The surface this nanobody covers on its target, a bacterial CarD family transcriptional regulator, centers on an exposed β-strand lined with hydrophobic side chains. Around it lie a loop with neighboring histidines and helices bearing lysines.

The target sequence is: MYDVGDKVVYPHHGAGTVVKKEKREVLGEQREYLTIKILHNDMTVQVPSENADKVGLRRVIGEKEIGGVLTALTGVSTEMPKNWNRRFKHNRDKMKTGDILELAEVVRNLALRDREKGLSTGEKQMFVKAKKILASELMYAKDMDEETCADWLEEVLASDSPPKKKPAAKKKAAAAATA

The starting nanobody is: DVQLVESGGGLVQAGGSLRVSCAASGRTSSIRLMGWFRQAPGKEREFVAAISFKVGVLYYADSVKGRFTISRDSAKNTVYLQMNSLKPEDTAVYYCAASDRKNPGDVNEEGYYDYWGQGTQVTVSS

Computed backbone of the complex, before any changes:
């Protein structure tokens, strides 16, 4: 059951906020609808409440789940099919689960593949989309704005181990200054 | 194959209302979602609204939410877009689109849709 103000995730479109609950007459029946404002694509979605679970709606993760996400984003690549068509389907299927750990795995695997071999056009589009969806949820989970979260995600993906915390003002400027 | 035919476009004064329709024919049993896009002169085609057939989810671009209502008559394989409180900025060619993909994806992106109508002109005068 969802209430106004809840931070939620809508599959493929990312995080949003429940802004309204209302009953409407649709095809002669009274139905309760949840109105969800999607954070990053200027879209509003109206979902019959009775079908919320069927469409994969869920609440944004809490702070205790963030550690697992970081582990997935900085861990070793999981096995992907070698055939391009099977690999594309494999990653797309993981994104469809709506599980943030599956999404983080897709993002990490594509990031590492891009560094090693590069991505096809289709894989680049998938990678961009997967990062946007992941960042949209992490914005709410970490209470960060969109630009800060996107920058943070790129920093995490460049590393091979989870950061303990984001160092304030630790820059490469110190190394450049000593040259 | 699926064919989509729009109708109901025309000229209307600002603040007025207009209803456009999209009738689907052919292999309509495979259609899972229908929606509307619009293209103003010199602009890219943009998402307006969509309705999923199985679970009844309604999708609206924020620019039209509260003013436009999408609905469906499954017996006639027809989708309607009721446009109220029209503004000159709503002037565009309105295109009906349909998808037979089993799962919802990027409903607001043109690439999600496999079938397109030829469009109907809506003109909103001041």

Residues are numbered sequentially along each chain, not by an antibody scheme. Every structure and binding effect here comes from computation rather than measurement.

At the start, binder L58 and Y60 pair backbone to backbone with target Q46 and T44. This lays CDR2 along the strand, while CDR3 reaches target H13 and K129. Each mutant is built on the best design so far and compared with it.

The first mutant combines Y59Q with D106Y, and its predicted affinity is far lower. Glutamine still lies against target M43 and V45 but loses the tyrosine's hydrogen bond and packing with target Y10. In CDR3, Y106 trades a salt bridge to target K129 for packing on that lysine and the histidines. Binder E109 picks up the bridge, apparently without making up for the losses.

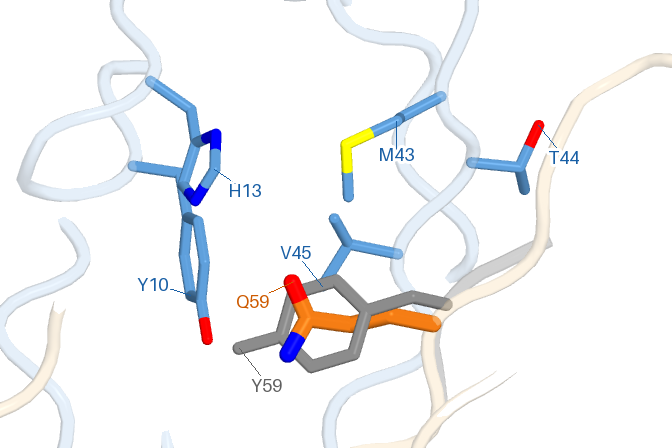
Y59Q near target Y10, M43 and V45, with the old side chain gray, the new one orange and target residues blue. The close-ups each come from a single predicted structure, whose polar contacts are dashed; the description keeps to bonds found in a majority of the models.

With V57Y, G105S, D106S and N108F, the nanobody is predicted to bind far worse. No reliable pose emerges, so only the old contacts offer clues. Tyrosine may be too bulky where binder V57 rests on target V47, and serine lacks the charge that pairs D106 with target K129.

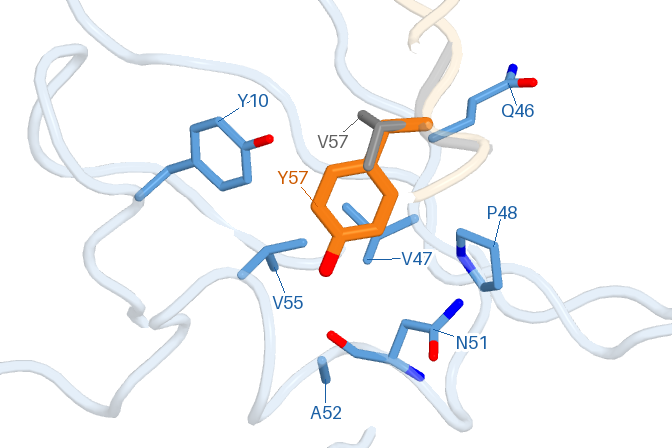
V57Y laid onto the earlier pose, near target Y10, V47 and V55.

Pairing V57G with Y59D has a strongly negative predicted effect. The binder's placement is again uncertain. Both original side chains cover hydrophobic residues on the target strand, so removing one and charging the other plausibly leaves that patch without a partner.

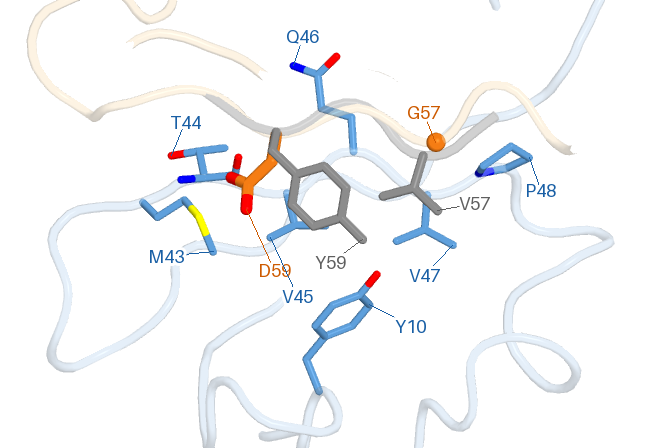
V57G and Y59D laid onto the earlier pose, beside target Y10, M43, V45 and V47.

G56S plus Y59M leaves predicted affinity about the same. Methionine gives up target Y10 but keeps a nonpolar chain against M43 and V45, while the backbone of binder S56 gains a hydrogen bond to target Y33. Neither substitution is kept.

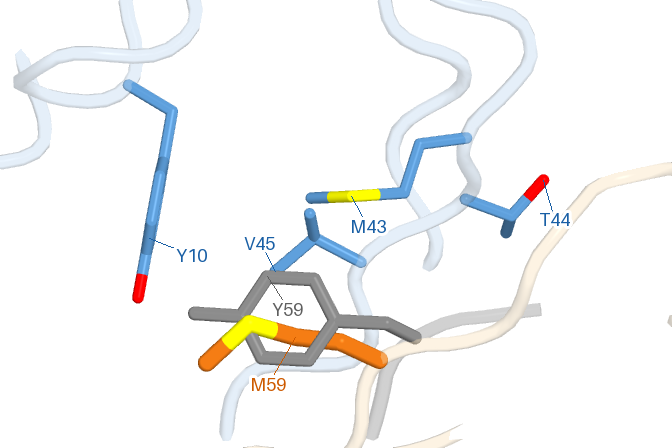
Y59M with target Y10, M43, T44 and V45.

L58R together with N108T is expected to reduce affinity. R58 preserves the backbone pairing with target Q46 but brings a positive charge close to target R24, a likely source of repulsion. T108 touches target M43 much as asparagine does, although binder F47 loses its contact there.

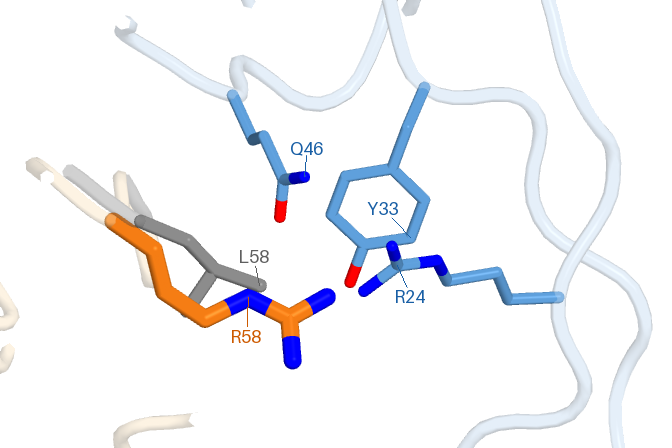
L58R beside target R24, Y33 and Q46.

Combining Y59M and N108T has a roughly neutral predicted effect, and the starting design stays. Both new side chains touch target M43, and M59 also covers target V45. As before, methionine's tolerance suggests that hydrophobic coverage at 59 matters more than the hydrogen bond to target Y10.

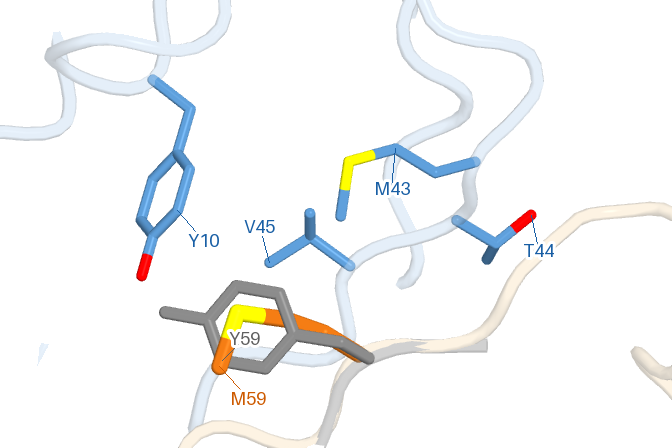
Y59M facing target Y10 and the strand from M43 to V45.

When L58P accompanies N108T, predicted affinity decreases sharply. The complex has no dependable pose, but the chemistry is suggestive: proline lacks an amide hydrogen and restricts the backbone, so it would likely disrupt the pairing with target Q46. N108T has just appeared in a neutral mutant, making proline the stronger suspect.

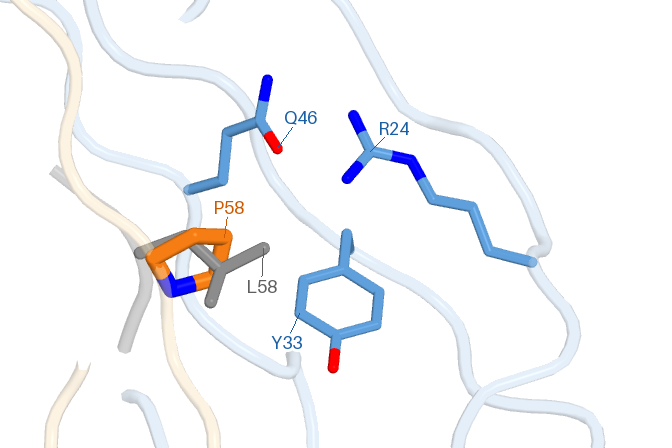
L58P laid onto the earlier pose, near target R24, Y33 and Q46.

A mutant carrying L33I, V55Y, L58T and V107L is predicted to bind about as well as the starting design, and is not kept. Binder Y55 adds packing on target K54, and T58 adds a hydrogen bond to target Q46. Against that, L107 loses a backbone hydrogen bond to target H13, so gains and losses may cancel. Position 33, in CDR1, makes no lasting target contact.

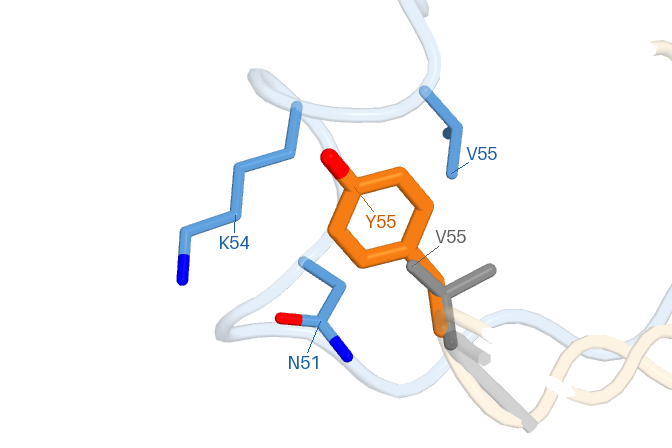
V55Y with target N51, K54 and V55.

L58Y, Y59H, D106W and V107I together give much lower predicted affinity. Without a trustworthy pose, the cause stays open. Histidine offers the target strand a more polar ring, and tryptophan puts uncharged bulk where aspartate meets target K129.

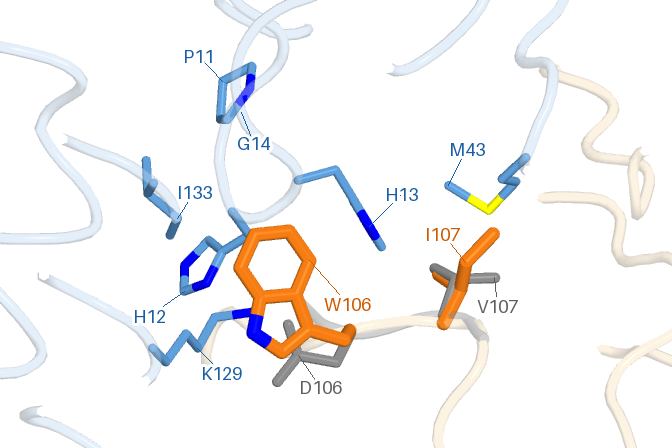
D106W and V107I laid onto the earlier pose, near target H12, H13, M43 and K129.

For V107L with N108R, the predicted effect is negative. L107 touches target H13 but no longer hydrogen bonds to it. R108 leaves target M43 and reaches the backbone of target N41, a polar contact that may be a poor exchange for covering the methionine.

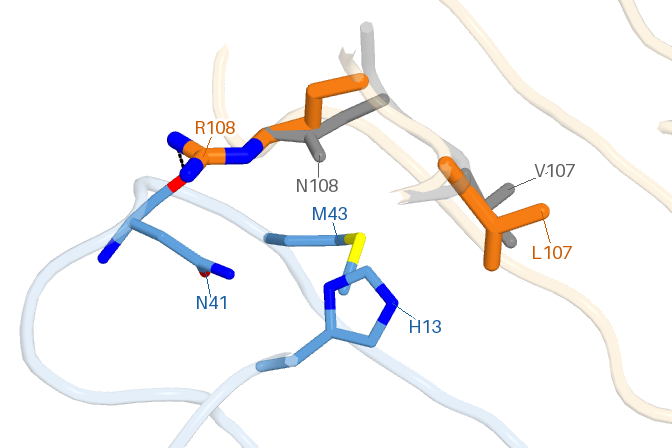
V107L and N108R with target H13, N41 and M43.

L58G and G105S are expected to reduce affinity greatly. G58 still pairs with target Q46, but glycine's flexibility may make that strand costlier to hold in shape. S105 gains contacts with target H12 and K129, while the backbone hydrogen bonds from binder 105 and 107 to target H13 disappear. Either substitution could be responsible.

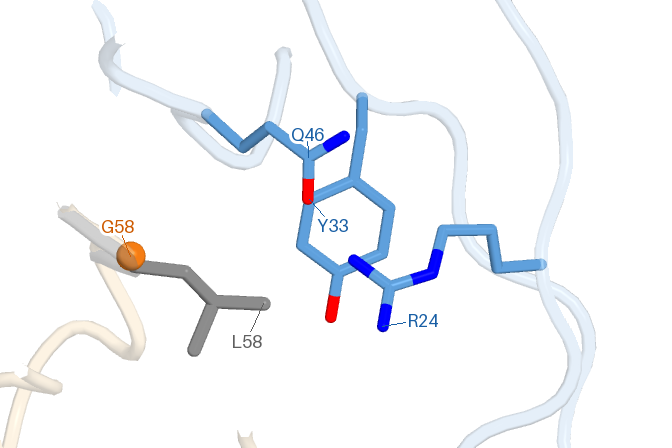
L58G near target R24, Y33 and Q46.

With V55Y and N103D, predicted affinity increases, and this mutant becomes the best design so far. Binder Y55 keeps its backbone hydrogen bond to target N51 and spreads across the helix, touching target K54 as well as N51 and V55. D103 turns a glancing contact with target K96 into a salt bridge. Both changes suit their surroundings, though their contributions cannot be separated.

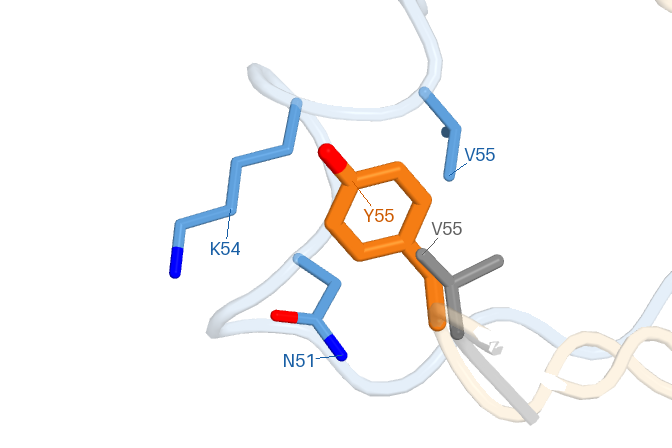
V55Y against target N51, K54 and V55.

On that new background, Y55I, L58Q, Y59F and D103S lower predicted affinity. I55 still covers the helix but loses the backbone hydrogen bond to target N51, and S103 cannot form the salt bridge to target K96. These losses may outweigh Q58's new hydrogen bond to target R24. F59 retains the tyrosine's packing without its hydrogen bond.

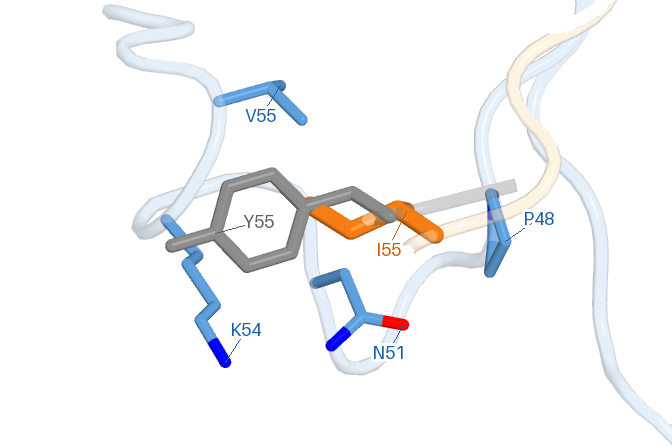
Y55I with target P48, N51, K54 and V55.

Y55F with V107L makes little difference to predicted affinity and is not carried forward. Phenylalanine reproduces the tyrosine's contacts on the target helix, suggesting that the ring matters more than its hydroxyl. L107 only grazes target H13 and M43.

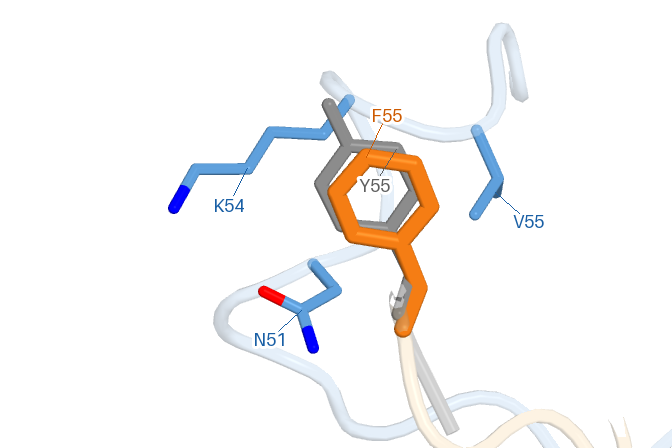
Y55F beside target N51, K54 and V55.

Y59F, P104T, N108D and E110P have a positive predicted effect, and all four join the best design so far. F59 sheds the hydrogen bond to target Y10 but packs against target H13 along with Y10, M43 and V45. T104 gains a backbone hydrogen bond to target H13, D108 stays on target M43, and P110 has no steady target contact. The gain comes even though binder D62 loses its salt bridge to target K37. Replacing one proline and adding another may reshape CDR3, but no single substitution can take the credit.

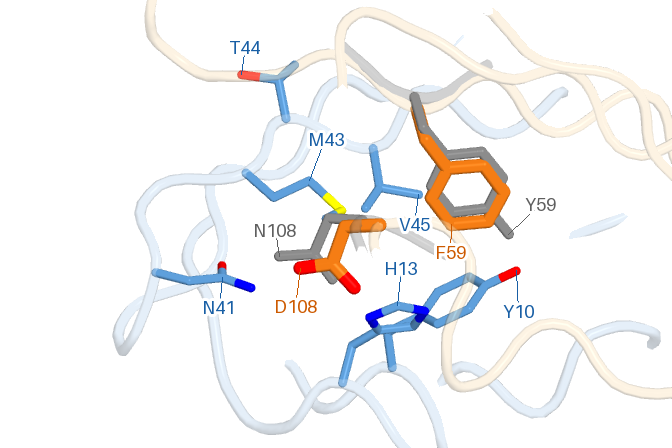
Y59F and N108D among target Y10, H13, N41, M43 and V45.

Adding L33I and V107L is expected to enhance affinity, and both are kept. Their own contacts do not explain why: I33 makes no lasting contact, and L107 touches target M43 less than valine does. The effect may be indirect, since binder D103 and T104 gain hydrogen bonds to target H12 and H13, respectively. Meanwhile, D103 loses its salt bridge to target K96, and F59 comes off target Y10.

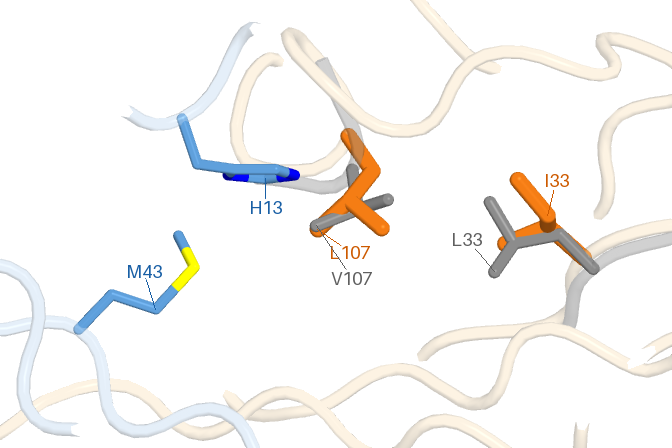
V107L and L33I, shown with target H13 and M43.

The mutant with Y55N, G56A, V57N and F59W is predicted to bind much worse. N55 keeps the backbone hydrogen bond to target N51 but loses the packing on that helix. N57 puts a polar group against target V47, and W59 loses contact with target M43. New hydrogen bonds to target Y33 and Y10, and restored salt bridges elsewhere, seem unable to replace the hydrophobic fit.

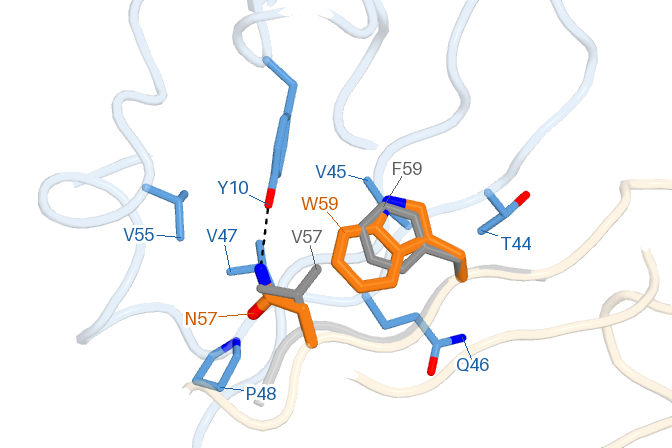
F59W and V57N near target Y10, V45 and V47.

With V57P and D106F, predicted affinity decreases steeply. Proline leaves target Y10 and V47 for target V55 and may strain the CDR2 backbone. F106 lies against target H12, R92 and K129 but forfeits the salt bridge to that lysine. Neither substitution is kept.

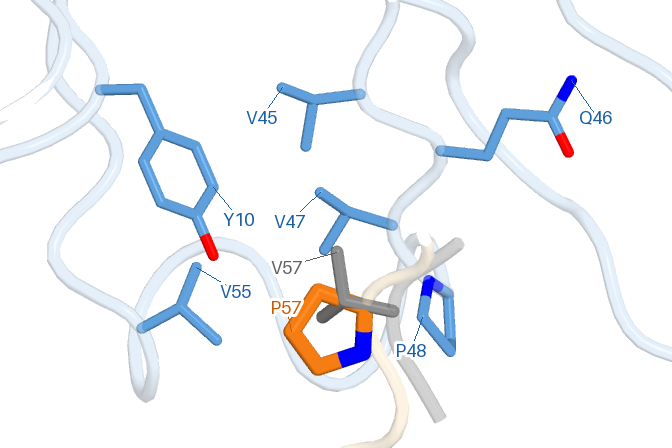
V57P with target Y10, V47, P48 and V55.

The best design overall therefore carries L33I, V55Y, Y59F, N103D, P104T, V107L, N108D and E110P. Its predicted affinity is far higher than the starting nanobody's, and its interface is modelled with confidence.

Its sequence is: DVQLVESGGGLVQAGGSLRVSCAASGRTSSIRIMGWFRQAPGKEREFVAAISFKYGVLFYADSVKGRFTISRDSAKNTVYLQMNSLKPEDTAVYYCAASDRKDTGDLDEPGYYDYWGQGTQVTVSS

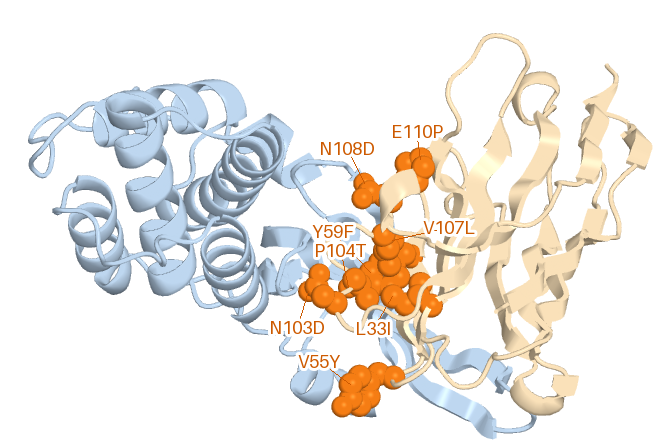
The final complex, with the target pale blue, the binder pale orange and side chains that differ from the start as orange spheres.

Against this target, the predictions favor a binder that pairs with the exposed strand and covers its hydrophobic side chains. Binder 58 and 60 supply the backbone pairing with target Q46 and T44, and leucine suits 58, with threonine tolerated in one combination. Valine is favored at 57, over target V47. Position 59 calls for a largely nonpolar side chain over target M43 and V45: phenylalanine in the best design, with tyrosine or methionine also workable. At 55, tyrosine or phenylalanine covers the neighboring helix.

In CDR3, the favored arrangement has D103 and T104 hydrogen bonding to target H12 and H13, glycine at 105, and D106 paired with target K129. The I33 and L107 pair appears to help indirectly, in a way that may depend on the surrounding sequence.

The predictions disfavor proline or glycine at 57 and 58, bulky or polar replacements at 57, polar side chains or tryptophan at 59, arginine at 58 or 108, and giving up the charge at 106. All of these warnings come from mutants with several substitutions, so they are firmest where the pattern repeats: every mutant that replaces binder V57 or D106 is predicted to bind far worse.